Interviewer: The target is the DinB-like domain-containing protein from Capnocytophaga: MDTLILKTQFEANFGLILKNLEGISAEESLIFPQNEANCVNWLLGHLIYSRNLVLKILGKNSVWNDEHFAFYGRYINAKDVTEKLIDFELLKSYFQQTYKPLMDGLEQFENQPKSNIVELSFLSLHEIYHCGQIGYARRLLGKEGMIK

The starting antibody Fv, numbered sequentially along each chain, is: VH: DVQLQESGPSLVKPSQTLSLTCSVTGDSVSKDSWSWIRKFPGNRLEYMGYVRLLRGAIYNPSLKSRISITRDTSKNQYYLDLNSVTTEDTATYYCANRILDYWGQGTLVTVSA VL: DIVLTQSPATLSVTPGNSVSLSCRASQSVDIALHWYQQKSHESPRLLIKFANELVSGIPSRFSGSGSGTDFTLSINSVETEDFGMYFCQQGLSKIFTFGGGTKLEIK

Computed backbone of the complex, before any changes:
């Protein structure tokens, strides 16, 4: 039961995030909607950071070197790390690489403590929250909404 | 789709400035960052730098005091200026987008007296 | 700077045989390693991006593998059109670097 629900959520999130990224160029991904709002580049990097936390819970390796990309982590204001942000195509490649190990780990997810299940549930909701932020940012860039 | 075309002189004298233009068609220069690369005799490739829309250019440190990469979005072009050239700057110069999946045809620039 | 070392410098092969080209990075570039083909009087052509992603329109006989510091480009059943120069490129740092190239030539 818990495995099916979590797998369904993370798979749906992956597809929705990809839909919201369609047609956003590398330079557009670096445009900040407002002074305090995060750009699409940082939001995608933050989603990869969060998926690496999921992979850790599932006993899988991160798709990147966590120390090298800590500027996508918690408590970071994207405008303070603008010059560190990496190429958008590299981010998209890292994001694609999270899919298989995450789905495999959920398929093999057995005998986990309740705290892991709760944390995975929150991380799934955290993904859709940031997916919504990307959707809003794409509208501000003048693009069609992909999730209606 | 996206096409890039270099233009500029094929012969430049030592101590002068090498100036090249890259014309971009099929997409807006404002949607990507844009690179200059050169290939020396002997097949050594060097990434010279790139220009971004909002934050200026990033240059190879080996060229920083001599190089300028700029853009003109109204003409859909970007430019290379390399100051104080020597015969060691003789190379084929390429324009390309940031991730190097679109390249111009290349233009050979010879630096000689 | 991240130095990329390609080996061998020249590889002679009879068409129909398979080959592997090596690229070694002086420090980890994670997956940010790309492969290019350049024939005489042509621009470089991107073959493989991000270590193992085949670019659209490139024949399936080309494949890439590796991560970190050791990378391989494989060509199954080399065809006469495949002869030329092959370069690897790291895309991790702001200023990219290239390997010295491997010349693939007919035996």
């Amino acid at each position: 039961m818990d495995t099916l629900i979590l797998k369904t959520q993370f798979e749906a999130n992956f597809g929705l995030i990809l839909k919201n990224l369609e047609g956003i160029s590398a330079e557009e991904s670096l445009i900040f909607p407002q002074n305090e709002a995060n750009c699409v580049n940082w939001l995608l990097g933050h989603l990869i950071y969060s998926r690496n936390l999921v992979l850790k819970i599932l006993g899988k390796n991160s798709v990147w070197n966590d120390e090298h990309f800590a500027f996508y982590g918690r408590y970071i204001n994207a405008k303070d790390v603008t010059e560190k942000l990496i190429d958008f195509e590299l981010l998209k490649s890292y994001f694609q690489q999270t899919y298989k190990p995450l789905m495999d780990g959920l398929e093999q997810f057995e005998n986990q403590p309740k705290s892991n299940i709760v944390e995975l549930s929150f991380l799934s909701l955290h993904e859709i929250y940031h997916c919504g932020q990307i959707g809003y940012a794409r509208r501000l860039l003048g693009k069609e909404g992909m999730i209606k | 789709d996206v096409q890039l075309q270099e233009s500029g002189p094929s012969l430049v004298k030592p101590s002068q400035t090498l100036s090249l233009t890259c014309s971009v068609t099929g997409d807006s220069v404002s949607k990507d960052s844009w690179s200059w690369i050169r290939k020396f005799p002997g097949n050594r490739l060097e990434y010279m730098g790139y220009v971004r829309l909002l934050r200026g250019a990033i240059y190879n440190p080996s060229l920083k005091s001599r190089i300028s990469i700029t853009r003109d979005t109204s003409k859909n072009q970007y430019y290379l200026d390399l100051n104080s050239v020597t015969t060691e700057d003789t190379a084929t110069y390429y324009c390309a987008n940031r991730i190097l999946d679109y390249w111009g045809q290349g233009t050979l620039v010879t630096v000689s007296a | 700077d991240i130095v990329l070392t390609q080996s061998p410098a020249t590889l002679s092969v009879t068409p129909g045989n398979s080959v592997s080209l090596s690229c070694r990075a002086s420090q980890s570039v994670d997956i940010a390693l790309h492969w290019y083909q350049q024939k005489s009087h042509e621009s470089p052509r991107l073959l493989i991006k991000f270590a193992n992603e085949l670019v659209s329109g490139i024949p399936s006989r080309f494949s890439g593998s590796g991560s970190g510091t050791d990378f391989t480009l494989s060509i199954n059943s080399v065809e006469t059109e495949d002869f030329g120069m092959y370069f690897c490129q790291q895309g991790l740092s702001k200023i990219f670097t290239f390997g010295g190239g491997t010349k693939l030539e007919i035996k």

Designer: Every structure and outcome here is computed from a predicted interface, and none is measured.

Interviewer: Which way does affinity move with heavy Arg52Asn and Leu54Thr?

Designer: Sharply downward, in the prediction. In CDR-H2, Arg52 forms a salt bridge with target Glu83, while Leu54 grazes target Glu27 and Ile31. The replacements are smaller and neutral, but the design has no reliable pose, so neither can be singled out.

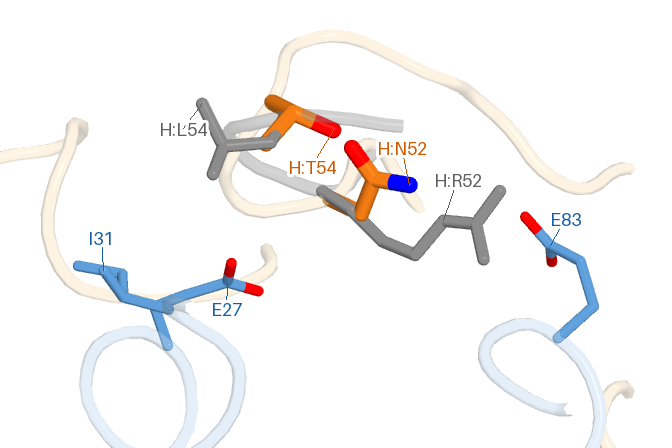
Heavy Arg52Asn and Leu54Thr overlaid on the baseline pose near target Glu27, Ile31 and Glu83, with old side chains gray, new ones orange and target residues blue. In every panel, a dashed line is a polar contact in that particular model; a bond that most other predictions lack is treated as absent in the text.

Interviewer: Do heavy Leu54Phe and light Ile31Thr give the target a stronger partner than the baseline?

Designer: No, a much weaker one is predicted, with an uncertain pose. Light Ile31, in CDR-L1, rests against target Leu90, Tyr94 and Gln97. Polar threonine may cover that largely hydrophobic patch poorly, or phenylalanine may crowd heavy position 54.

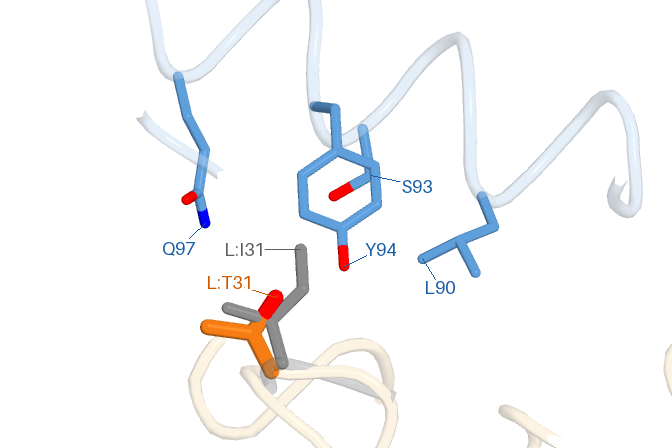
Light Ile31Thr overlaid on the baseline pose beside target Leu90, Ser93, Tyr94 and Gln97.

Interviewer: Suppose heavy Ser30Thr and Ile99Met are present. Is this a poorer binder?

Designer: No, it is predicted to be a better one, and it becomes the baseline. In CDR-H3, Ile99 lies against target Glu89, whereas Met99 reaches Asp87 as well, plausibly because it is longer and more flexible. Position 30 in CDR-H1 only brushes target Glu27 either way. The contacts point toward methionine, but the mutations are not tested separately.

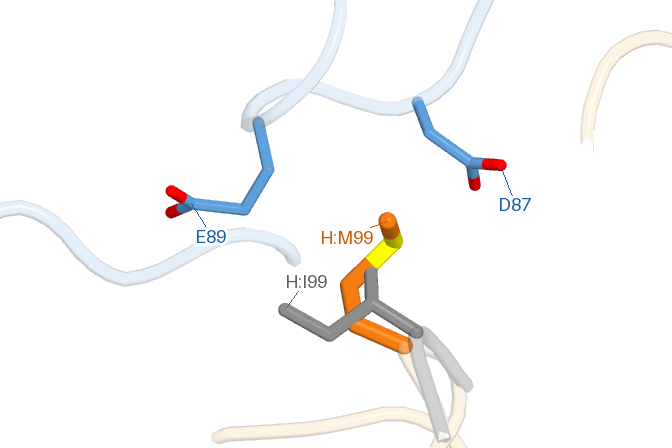
Heavy Ile99Met beside target Asp87 and Glu89.

Interviewer: Do heavy Arg52Tyr and light Ala32Asn weaken binding?

Designer: Yes, greatly, according to the model, which cannot place the antibody confidently. Tyrosine cannot form the salt bridge to target Glu83 and brings a rigid ring. In CDR-L1, Ala32 sits against target Leu90, where a larger, polar asparagine may fit badly.

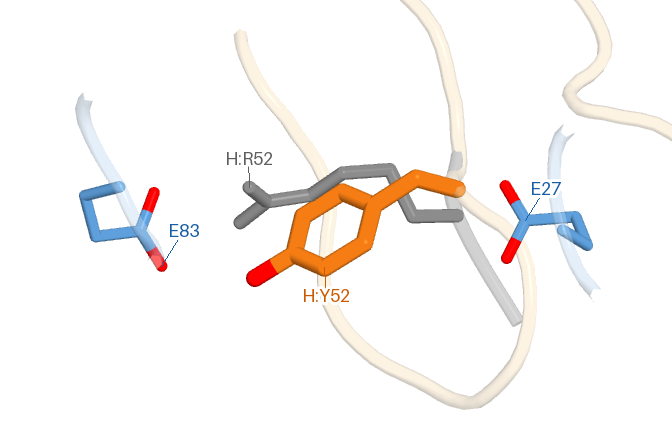
Heavy Arg52Tyr overlaid on the baseline pose near target Glu27 and Glu83.

Interviewer: What happens with heavy Arg55Tyr and light Glu53Thr?

Designer: Predicted binding is roughly unchanged, so the baseline stays. In CDR-H2, Arg55 leans on target Thr82 and hydrogen-bonds to its backbone; Tyr55 does both with target Leu30 instead. In CDR-L2, Thr53 loses glutamate's hydrogen bond to target Ser93.

Elsewhere, heavy Leu54 gains packing against target Ile31, and heavy Lys31 loses its hydrogen bond to target Ser25. Light Lys94 trades a salt bridge with target Glu83 for a hydrogen bond to the Leu85 backbone. The gains and losses seem to cancel.

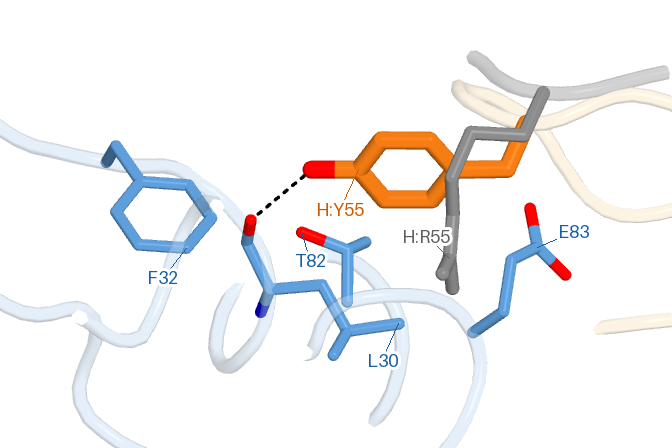
Heavy Arg55Tyr among target Leu30, Phe32, Thr82 and Glu83.

Interviewer: Where does affinity go with heavy Ser33Thr and Arg55Asn?

Designer: Far down, in the prediction, with no dependable pose. Ser33 in CDR-H1 hydrogen-bonds to target Glu27. Threonine keeps the hydroxyl, but its extra methyl could disturb that geometry. Asparagine may also be too short to reach the target as arginine and tyrosine do.

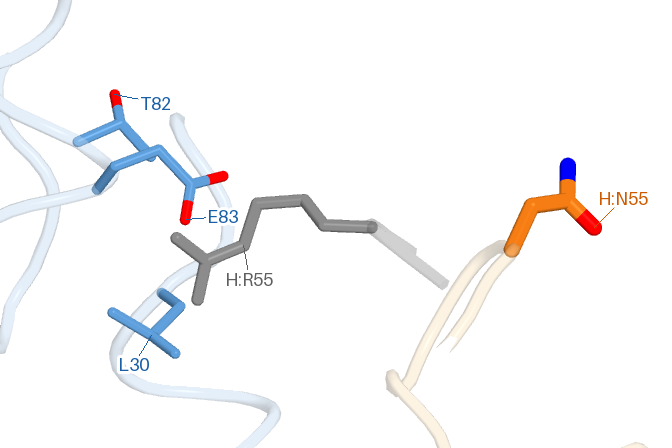
Heavy Arg55Asn overlaid on the baseline pose near target Leu30, Thr82 and Glu83.

Interviewer: Do light Ile31Phe and Gly91Val make a stronger partner?

Designer: Yes, a stronger one is predicted, and both carry forward. Phe31 packs against target Gln97 alone, where isoleucine also meets Leu90 and Tyr94. In CDR-L3, Gly91 skims target Asp87, and Val91 skims Leu90 too. Light Ala32 loses its packing on target Leu90, and light Glu53 its hydrogen bond to target Ser93. Added hydrophobic bulk might help, but these contacts do not explain the gain.

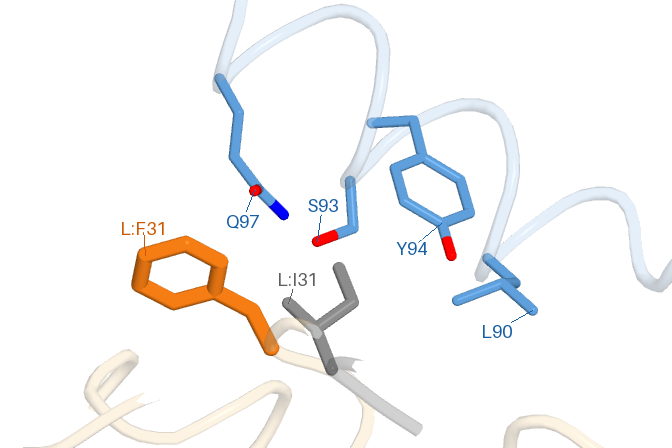
Light Ile31Phe beside target Leu90, Ser93, Tyr94 and Gln97.

Interviewer: Suppose we add heavy Lys31Asp and Asp32Arg. Does binding suffer?

Designer: Yes, severely in the prediction, and the pose is unresolved. In CDR-H1, Lys31 hydrogen-bonds through its backbone to target Ser25, and Asp32 lies just within reach of target Glu27. Aspartate at 31 could repel that glutamate, or arginine at 32 could distort the loop.

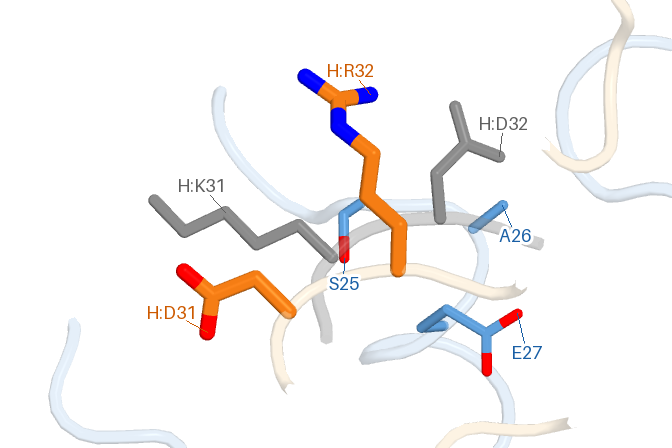
Heavy Lys31Asp and Asp32Arg near target Ser25, Ala26 and Glu27.

Interviewer: Do heavy Ser33Lys and light Phe50Ser make it a weaker binder?

Designer: Yes, much weaker as modelled, without a trustworthy pose. Phe50 in CDR-L2 covers target Glu89, Leu90 and Ser93, a surface serine is too small to span. Lysine complements the charge of target Glu27, but may not fit where Ser33 makes its hydrogen bond.

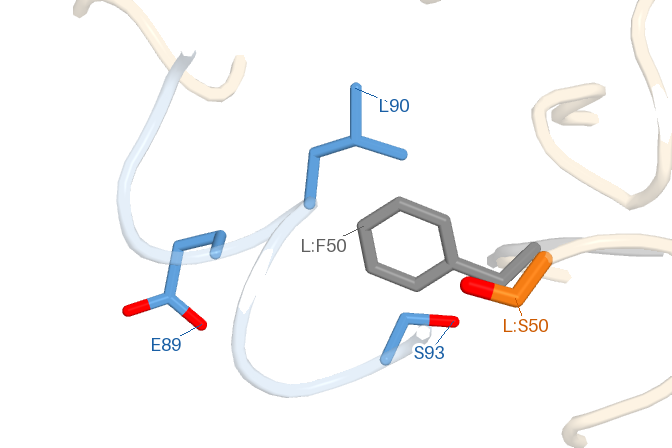
Light Phe50Ser overlaid on the baseline pose beside target Glu89, Leu90 and Ser93.

Interviewer: What happens if we go with heavy Arg52Gly and Leu54Val?

Designer: Predicted binding improves, making this the baseline. Gly52 gives up the salt bridge with target Glu83 and only grazes Glu27. Val54, however, hydrogen-bonds through its backbone to target Glu27 and packs against Leu30, where leucine makes only glancing contacts. Heavy Arg55 gains a hydrogen bond to the target Leu85 backbone, while heavy Leu53 loses its packing on target Glu27.

The salt bridge is therefore dispensable in this pairing. My inference is that glycine and a compact hydrophobic residue let CDR-H2 settle differently, as the earlier replacements may not.

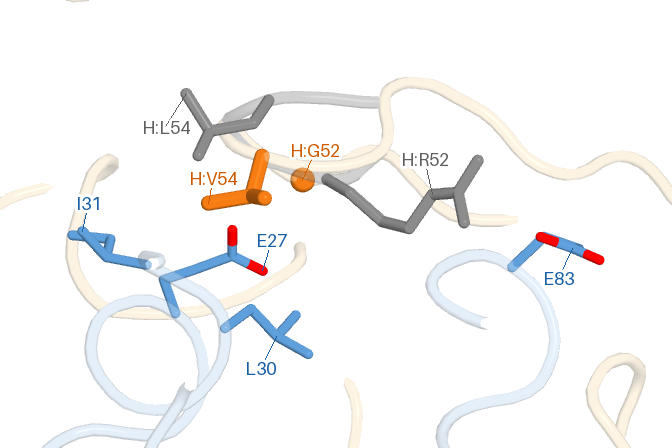
Heavy Leu54Val and Arg52Gly near target Glu27, Leu30, Ile31 and Glu83.

Interviewer: Which direction does affinity take with heavy Arg55Phe and Arg98Thr?

Designer: Steeply downward in the model, with the pose in doubt. Arg55 now lies against target Leu30 and Thr82 and hydrogen-bonds to the backbones of Thr82 and Leu85. Phenylalanine's side chain cannot donate such bonds. In CDR-H3, Arg98 packs against target Asp87 and forms a salt bridge with it, which neutral threonine cannot do. Either loss could matter.

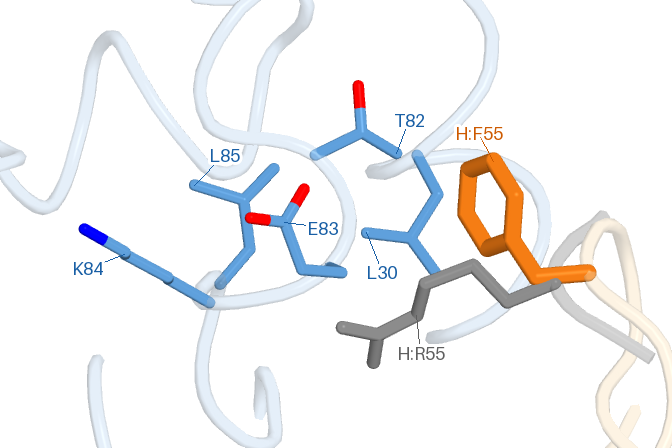
Heavy Arg55Phe overlaid on the baseline pose near target Leu30, Thr82, Glu83, Lys84 and Leu85.

Interviewer: Do heavy Thr30Tyr and light Leu92Asp give the target a stronger partner?

Designer: No, a far weaker one is expected, and no convincing pose emerges. Leu92 in CDR-L3 lightly touches target Phe69, Leu90 and Tyr94, unfavorable company for a charged aspartate. Tyrosine could also be too bulky where Thr30 brushes target Glu27.

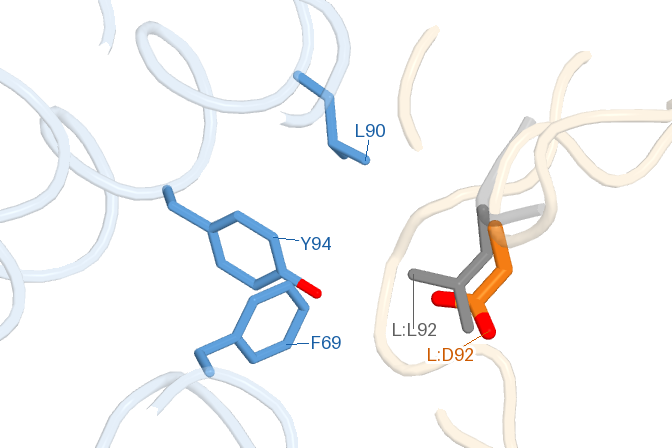
Light Leu92Asp overlaid on the baseline pose near target Phe69, Leu90 and Tyr94.

Interviewer: Suppose heavy Arg98Asn and light Glu53Thr are present. Is the binder poorer?

Designer: Yes, far poorer in the prediction, with no settled pose. Light Glu53 now hardly meets target Ser93, and threonine is tolerated there in the earlier design with heavy Tyr55. Suspicion thus falls on Asn98, which lacks the charge and reach to pair with target Asp87.

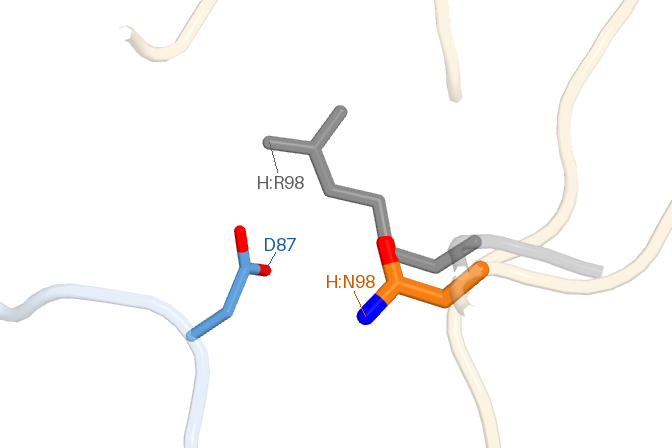
Heavy Arg98Asn overlaid on the baseline pose beside target Asp87.

Interviewer: Do light Phe31Ile and Lys94His weaken binding?

Designer: Yes, by a large predicted margin. In this baseline, Phe31 packs against target Ser93, Tyr94 and Gln97; isoleucine swaps Ser93 for Leu90. In CDR-L3, His94 keeps lysine's hydrogen bond to the target Glu83 backbone. Elsewhere, packing disappears between heavy Arg55 and target Thr82, heavy Arg98 and target Asp87, and light Asp30 and target Tyr94. That suggests a general loosening, though either mutation could cause it.

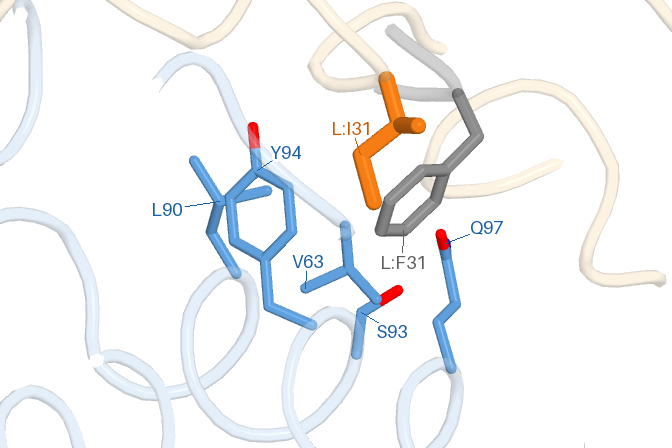
Light Phe31Ile near target Val63, Leu90, Ser93, Tyr94 and Gln97.

Interviewer: Which design is best overall?

Designer: The one carrying heavy Ser30Thr, Arg52Gly, Leu54Val and Ile99Met with light Ile31Phe and Gly91Val. It is predicted to bind far better than the start, with moderate confidence in its interface.

Its sequence is: VH: DVQLQESGPSLVKPSQTLSLTCSVTGDSVTKDSWSWIRKFPGNRLEYMGYVGLVRGAIYNPSLKSRISITRDTSKNQYYLDLNSVTTEDTATYYCANRMLDYWGQGTLVTVSA VL: DIVLTQSPATLSVTPGNSVSLSCRASQSVDFALHWYQQKSHESPRLLIKFANELVSGIPSRFSGSGSGTDFTLSINSVETEDFGMYFCQQVLSKIFTFGGGTKLEIK

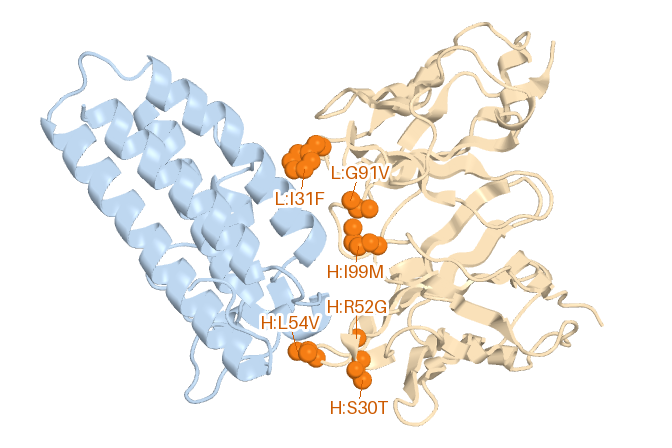
The final complex, with the target pale blue, the binder pale orange and side chains that differ from the start as orange spheres.

Interviewer: What does this target want from a binder?

Designer: The predictions favor hydrogen bonds around target Glu27, from heavy Ser33 and the backbones of heavy Lys31, Leu53 and Val54. They favor glycine at heavy 52 paired with valine at 54, and a long hydrogen-bond donor at heavy 55. Target Asp87 and Glu89 suit positively charged heavy Arg98 and flexible Met99.

On the light chain, they favor aromatic rings at 31 and 50 against the target helix running from Glu89 to Gln97, with Asp30 hydrogen-bonding to target Tyr94 and Lys94 to the target Glu83 backbone.

Because the mutations come in pairs, the cautions are tentative: avoid removing the charge at heavy 98, enlarging heavy 33, reversing the charges at heavy 31 and 32, or putting small polar or charged side chains against the target's hydrophobic patch around Leu90.